# Editing a minibinder against a YhcH/YjgK/YiaL family protein

The target is a YhcH/YjgK/YiaL family protein from Arcobacteraceae, and the binder is a 64-residue miniprotein. All structures and binding outcomes here are computed, not measured.

Target sequence: MAIFGKLEEVKKQINNKAFQIAFDYLQNISDDFETIDENECIKEMLSEDIFVLKQAYTTKERSDCFFESHRKYVDVQFMVKGDEYMDVSCIESLKVIKEYDDKTDFIKYEGKENDISKLLIKEKELAIFYPSDAHQPCIKTTQKELVYKAVIKIPLELVKN

Starting binder: MEGTAKIEYKDKTVTIRYRAPEPDKPFVAQVLVDGEVVTFYLYLNENKVEAYDADGDLVEVLTR

A model of the two together, with the target as the first chain:
Amino acid sequence: MAIFGKLEEVKKQINNKAFQIAFDYLQNISDDFETIDENECIKEMLSEDIFVLKQAYTTKERSDCFFESHRKYVDVQFMVKGDEYMDVSCIESLKVIKEYDDKTDFIKYEGKENDISKLLIKEKELAIFYPSDAHQPCIKTTQKELVYKAVIKIPLELVKN
Amino acid sequence: MEGTAKIEYKDKTVTIRYRAPEPDKPFVAQVLVDGEVVTFYLYLNENKVEAYDADGDLVEVLTR
Repeated sequence: MAIFGKLEEVKKQINNKAFQIAFDYLQNISDDFETIDENECIKEMLSEDIFVLKQAYTTKERSDCFFESHRKYVDVQFMVKGDEYMDVSCIESLKVIKEYDDKTDFIKYEGKENDISKLLIKEKELAIFYPSDAHQPCIKTTQKELVYKAVIKIPLELVKN
Repeated sequence: MEGTAKIEYKDKTVTIRYRAPEPDKPFVAQVLVDGEVVTFYLYLNENKVEAYDADGDLVEVLTR
């Protein structure tokens, strides 16, 4: 089940060690994002199995986006600079257009504009997506803008109850 | 340990900067290239890179 909100509020409600590693990193995330251009990615290991991907990109029209999900990892997506919509839906309500690919840990679903939850994730806010939470991120707010995002990947086994 | 991989993916240069790599495991990074998700596997011990397009197909790449 997807979780979203301000970092400071979300971290108070989640007591898991793997999530706390992610939240501590995000709370102290450095200014080196200003040196990232589009088509650049910084990958950093936070522990043996937890890592962060940091990118800059221009947001898109919702109609140019698609839903995706993962099986091996839980996503913690944090907006370092700028805002975007991240639509969310249960995977069972979506039409699969690319089946699970073990090499990419990726399922692609047809994009959808209705009968879905549209989450505005603002600067310094985050969303957490479990394998059952399909998400359609990268959607512009009022106009296409350059945003800076950190995505922390946490192995599902570290956050199972 | 830090490093940089510059990868020619189709007609674009993709730059992946990495910190604290685990040399016995591939570094996997998903990067938006012209709005398409591309998955890169960096095999640092072998000096090798693989790229998979959004369809999961391997794409030939060059490292710089």

The site includes the target's strand from Glu40 to Met45, which pairs with the binder's second strand through backbone hydrogen bonds. Nearby target loops carry Lys60, Lys98, Lys103 and Phe106. Edits always refer to the binder and are made on the running best, initially the starting design.

## V14T and D34H

What do V14T in strand 2 and D34H in a loop do? The design underperforms in silico. Both original residues only graze the target's Asn39, and the variant has no reliable pose, so contacts leave the loss unexplained.

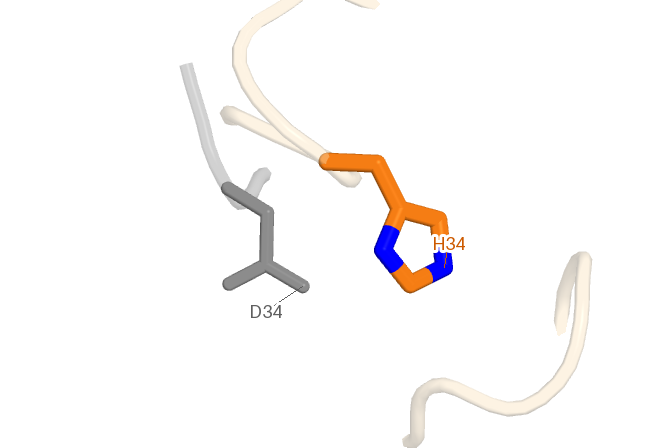
D34H, with no target residue near enough to draw; close-ups show old side chains gray, new ones orange and target residues blue. Only one of the repeated predictions is pictured each time, with dashes for its possible hydrogen bonds; the text follows the consensus of the predictions, so the two can differ.

## E22A and G35E

How do the loop edits E22A and G35E fare? Together they are predicted to be harmful, and binder placement becomes uncertain. Glu22 has no lasting contact, but Gly35 hydrogen-bonds through its backbone to the target's Lys60. That loop may need glycine's flexibility.

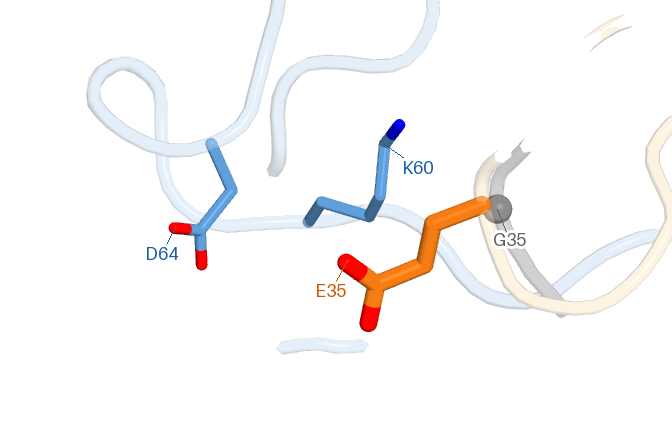
G35E with target Lys60 and Asp64.

## A29M and D55S

What follows from A29M in strand 3 and D55S in a loop? This design underperforms in silico, with no dependable pose. Ala29 merely brushes the target's Leu53, while Asp55 forms a salt bridge with its Lys98. Serine lacks that charge, one possible cause.

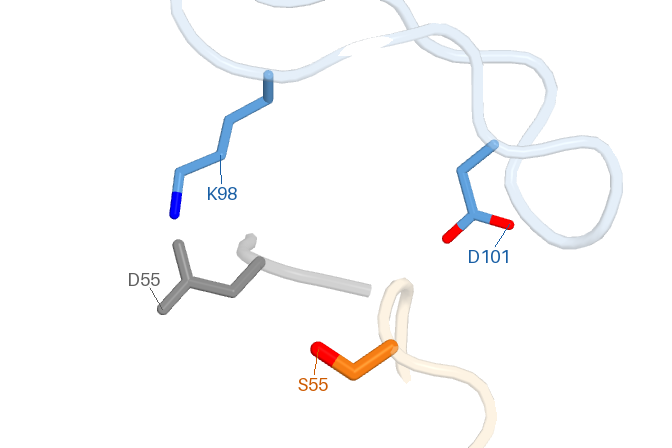
D55S overlaid on the earlier pose, with target Lys98 and Asp101.

## V28F and L32I

What happens with V28F and L32I, both in strand 3? The design far outperforms the start in silico and becomes the running best. Phe28 keeps the backbone hydrogen bond to the target's Lys43 and adds packing against its Phe51. Ile32 touches target Gln55 as well as Tyr57, and the binder's Gln30 and Val31 also gain packing. Aromatic contact and isoleucine's preference for strands could both contribute.

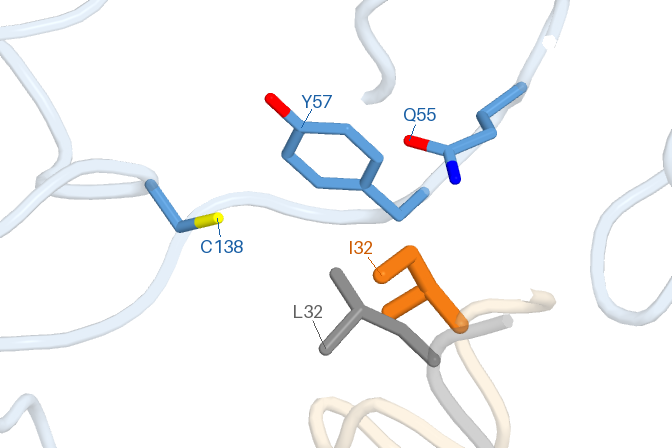
L32I with target Gln55, Tyr57 and Cys138.

## P21F and Y41W

Do P21F in a loop and Y41W in strand 4 matter? The pair is predicted to be helpful and is carried forward. Phe21 reaches the target's Met45, where proline had no stable contact. Trp41 preserves tyrosine's packing and hydrogen bond with target Lys103, which the binder's Tyr43 now hydrogen-bonds too. The added contacts may explain the gain.

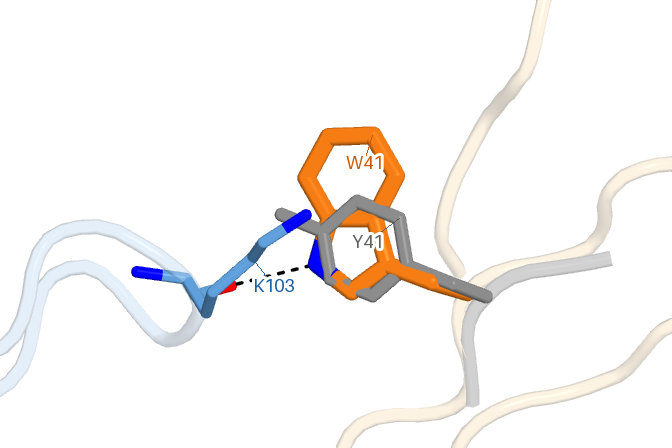
Y41W with target Lys103.

## R19E and I32E

What about R19E in strand 2 and I32E in strand 3? They are predicted to be very harmful, leaving no trustworthy pose. Arg19 forms a salt bridge with the target's Glu34 and lies against its Glu44, so glutamate might be repelled despite nearby target Lys54. I32E also puts charge where a hydrophobic side chain packs.

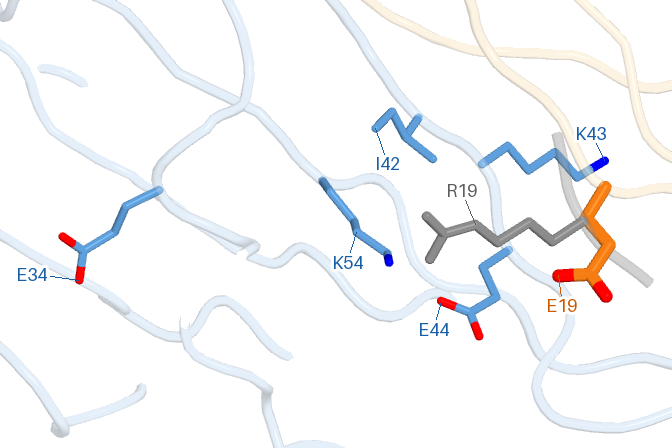
R19E with target Glu34, Glu44 and Lys54.

## F28V, L44V and Y52Q

How does the binder take F28V in strand 3, L44V in a loop and Y52Q in strand 5? It underperforms badly in silico, and its position is unresolved. Leu44 has no persistent contact. The other edits remove rings that rest on the target, Phe28 on Phe51 and Tyr52 on Lys103 and Thr104, plausibly costing packing.

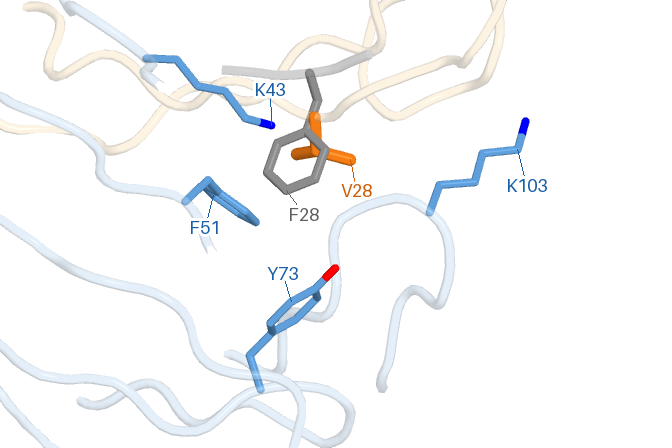
F28V with target Lys43, Phe51 and Tyr73.

## A20I and I32E

What if the loop edit A20I accompanies I32E? The design falls far below the running best in silico, without a credible pose. Ala20 hardly meets the target's Met45, whereas Ile32 sits against its Gln55 and Tyr57. A second large loss involving Glu32 casts suspicion on that charge without isolating it.

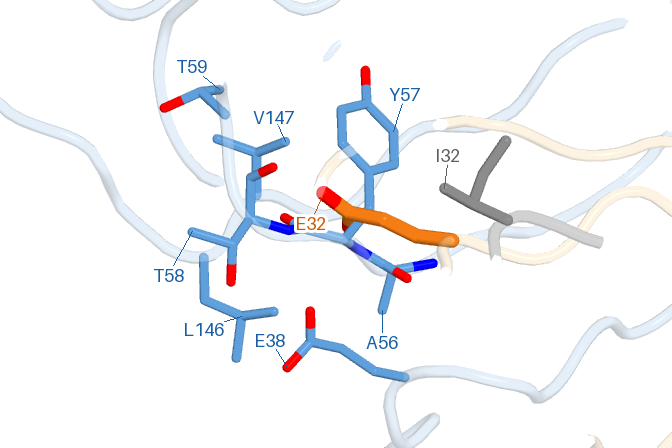
I32E overlaid on the earlier pose, with target Ala56, Tyr57 and Thr58.

## W41Y and G56M

Where do W41Y and the loop edit G56M lead? The combination is predicted to be harmful. Tyr41 keeps tryptophan's contacts with target Lys103, and Met56 packs against target Lys98, Asp101, Phe106 and Ile107, far beyond glycine's reach. However, the binder's Glu36 loses its salt bridge to target Lys60. Extra contact need not improve a design.

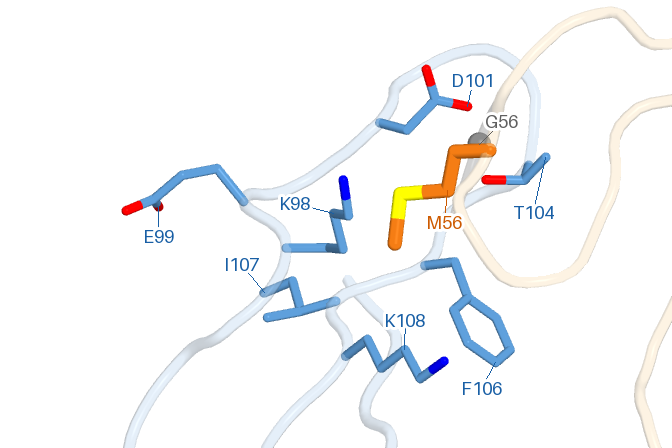
G56M with target Lys98, Asp101, Phe106 and Ile107.

## Q30D, I32E and G56D

What is the effect of Q30D, I32E and G56D, spanning strand 3 and a loop? The design underperforms sharply in silico. Asp30 loses glutamine's hydrogen bond to the backbone of target Thr104, and Asp56 approaches the like-charged target Asp101. Glu32 gains a salt bridge to target Lys60 but stops packing on Gln55, while the binder's Glu36 loses its own bridge to Lys60. The new charges apparently cost more than they return.

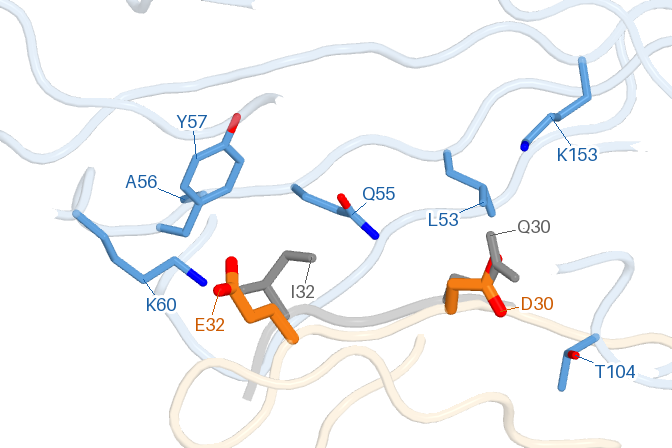
Q30D and I32E with target Gln55, Tyr57, Lys60 and Thr104.

## K12V, T13S and V37P

How do K12V and T13S in strand 2 combine with V37P in strand 4? The design outperforms the running best in silico and replaces it. Val12 packs on the target's Asn39, which lysine only skimmed and Ser13 still skims. Pro37 adds target Phe66 to valine's contact with Phe106, and its ring may suit this aromatic patch. The binder's Phe28 also reaches target Tyr73 and its Asp34 gains a backbone hydrogen bond with Asn39, though its Tyr52 leaves Thr104.

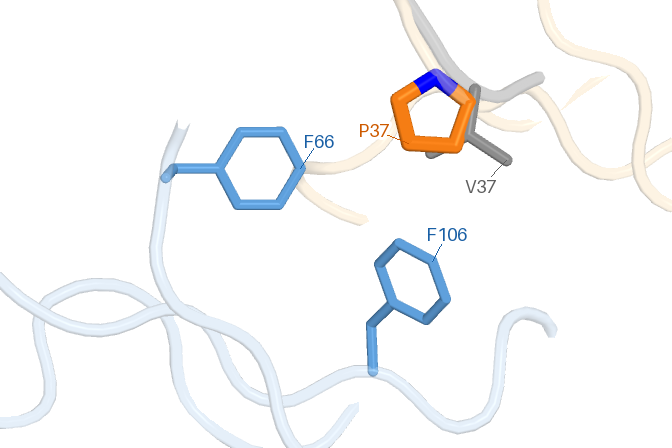
V37P with target Phe66 and Phe106.

## V14L and D34S

What comes of V14L in strand 2 and D34S in a loop? These edits are predicted to be strongly harmful. Leu14 now packs on the target's Asn39, but Ser34 loses the backbone hydrogen bond to it. Despite new salt bridges elsewhere, the binder's Phe28, Ala29 and Gln30 all shed contacts, suggesting that strand 3 sits less well.

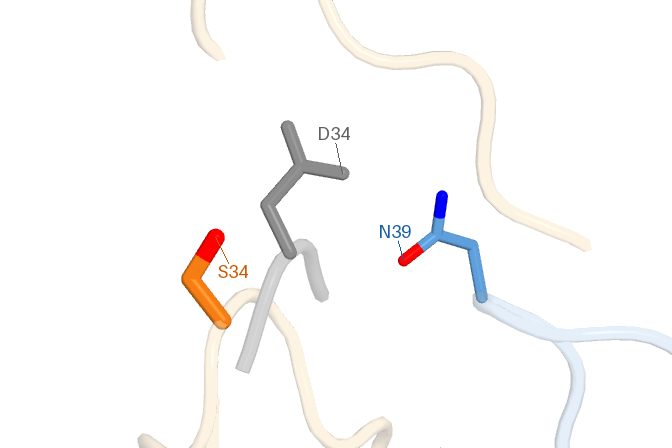
D34S with target Asn39.

## R17F, G35T and D55E

How do R17F in strand 2 and the loop edits G35T and D55E perform? The design underperforms in silico. All keep their contacts, with Phe17 adding packing on target Glu40 and Thr35 on target Lys60. The cost may lie elsewhere: the binder's Arg19 parts from target Glu34, and its Phe28 from Tyr73.

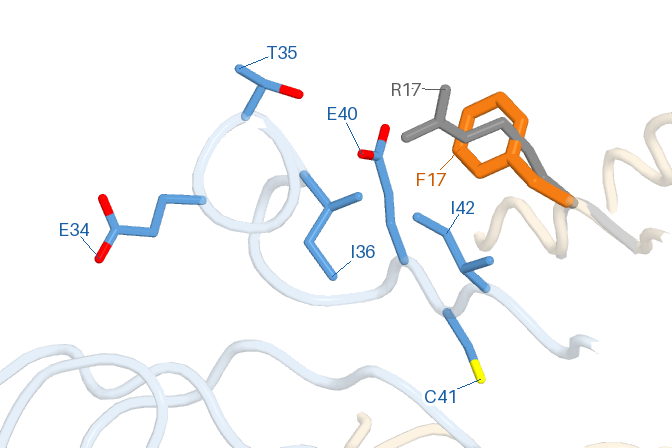
R17F with target Glu40, Cys41 and Ile42.

## F28V, Q30T and I32L

What do F28V, Q30T and I32L do to strand 3? They are predicted to be very harmful. Val28 keeps its backbone bond but misses the target's Phe51 and Tyr73. Thr30 loses its hydrogen bonds to target Gln55 and Thr104, and Leu32 trades packing on Gln55 for a backbone bond. The shorter side chains at 28 and 30 probably cannot reach their partners.

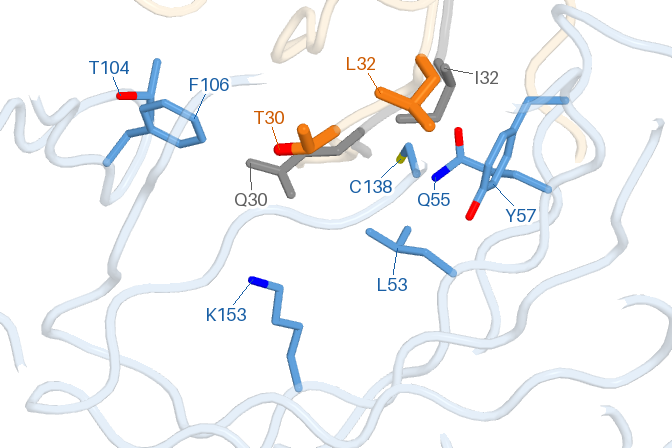
I32L and Q30T with target Leu53, Gln55, Tyr57 and Thr104.

## S13E and D55L

What results from S13E in strand 2 and D55L in a loop? This design underperforms by a wide margin in silico, and no clear pose emerges. Ser13 scarcely contacts the target, but Asp55 packs on its Lys98 and by now forms a salt bridge with its Lys108. Leucine cannot supply that pairing, which may contribute.

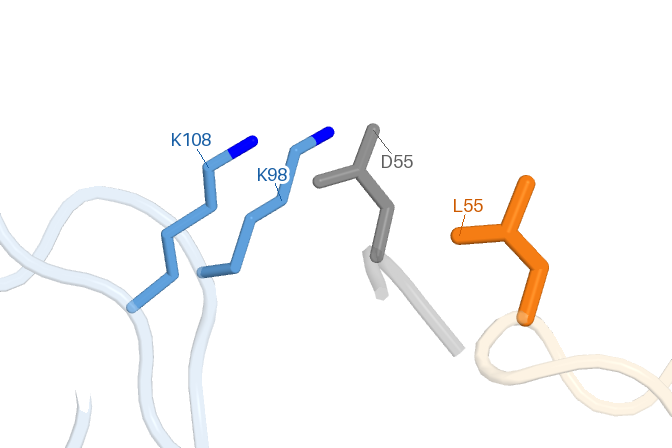
D55L overlaid on the earlier pose, with target Lys98 and Lys108.

## E50R, Y52N and D55E

How do E50R and Y52N in strand 5 fare with D55E? The set is predicted to be severely harmful. Arg50 forfeits glutamate's salt bridge to the target's Lys103, and Asn52 touches Thr104 instead of that lysine. The binder's Trp41 and Tyr43 also lose contacts with Lys103, so the cluster around it seems to unravel. Glu55 loses its contacts too, although it kept them in an earlier design.

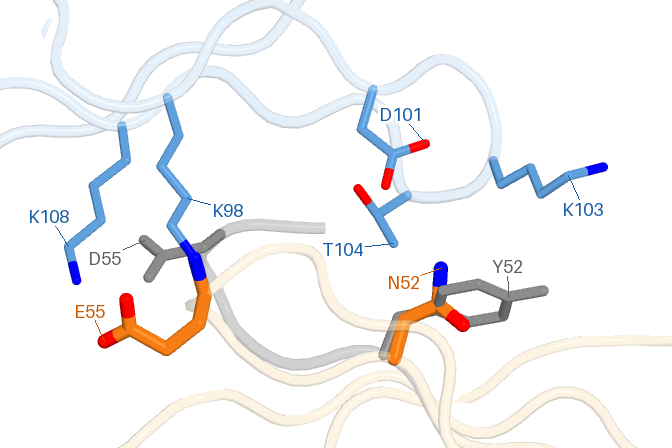
D55E and Y52N with target Lys98, Lys103, Thr104 and Lys108.

## What the predictions favor

The overall best carries K12V, T13S, P21F, V28F, L32I, V37P and Y41W. It far outperforms the start in silico, with a confidently modelled interface, although Phe21's contact with target Met45 no longer appears.

Final binder: MEGTAKIEYKDVSVTIRYRAFEPDKPFFAQVIVDGEPVTFWLYLNENKVEAYDADGDLVEVLTR

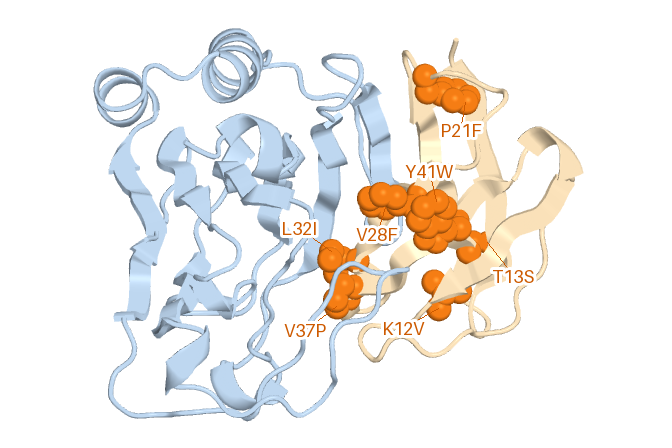
The whole final complex, with the target pale blue, the binder pale orange and side chains that differ from the start as orange spheres.

No edit is tested alone, so preferences at single positions are inferences. The predictions favor backbone pairing of the binder's Thr15, Arg17 and Arg19 with the target's Asn39 to Met45, with the positive Arg19 near target Glu34. Beside this, they favor an aromatic residue at 28 for target Phe51 and Tyr73, a long polar glutamine at 30 for Thr104, a branched hydrophobic residue at 32 for Gln55 and Tyr57, and a compact proline at 37 for Phe66 and Phe106.

The target's lysines appear to want acidic or aromatic partners: binder Trp41, Tyr43, Glu50 and Tyr52 around Lys103, Glu36 at Lys60, and Asp55 near Lys98 and Lys108. The predictions disfavor designs that put acid at binder positions 19 or 32, shrink 28, 30 or 52, replace Asp34 or Gly35, or remove the negative charge at 50 or 55.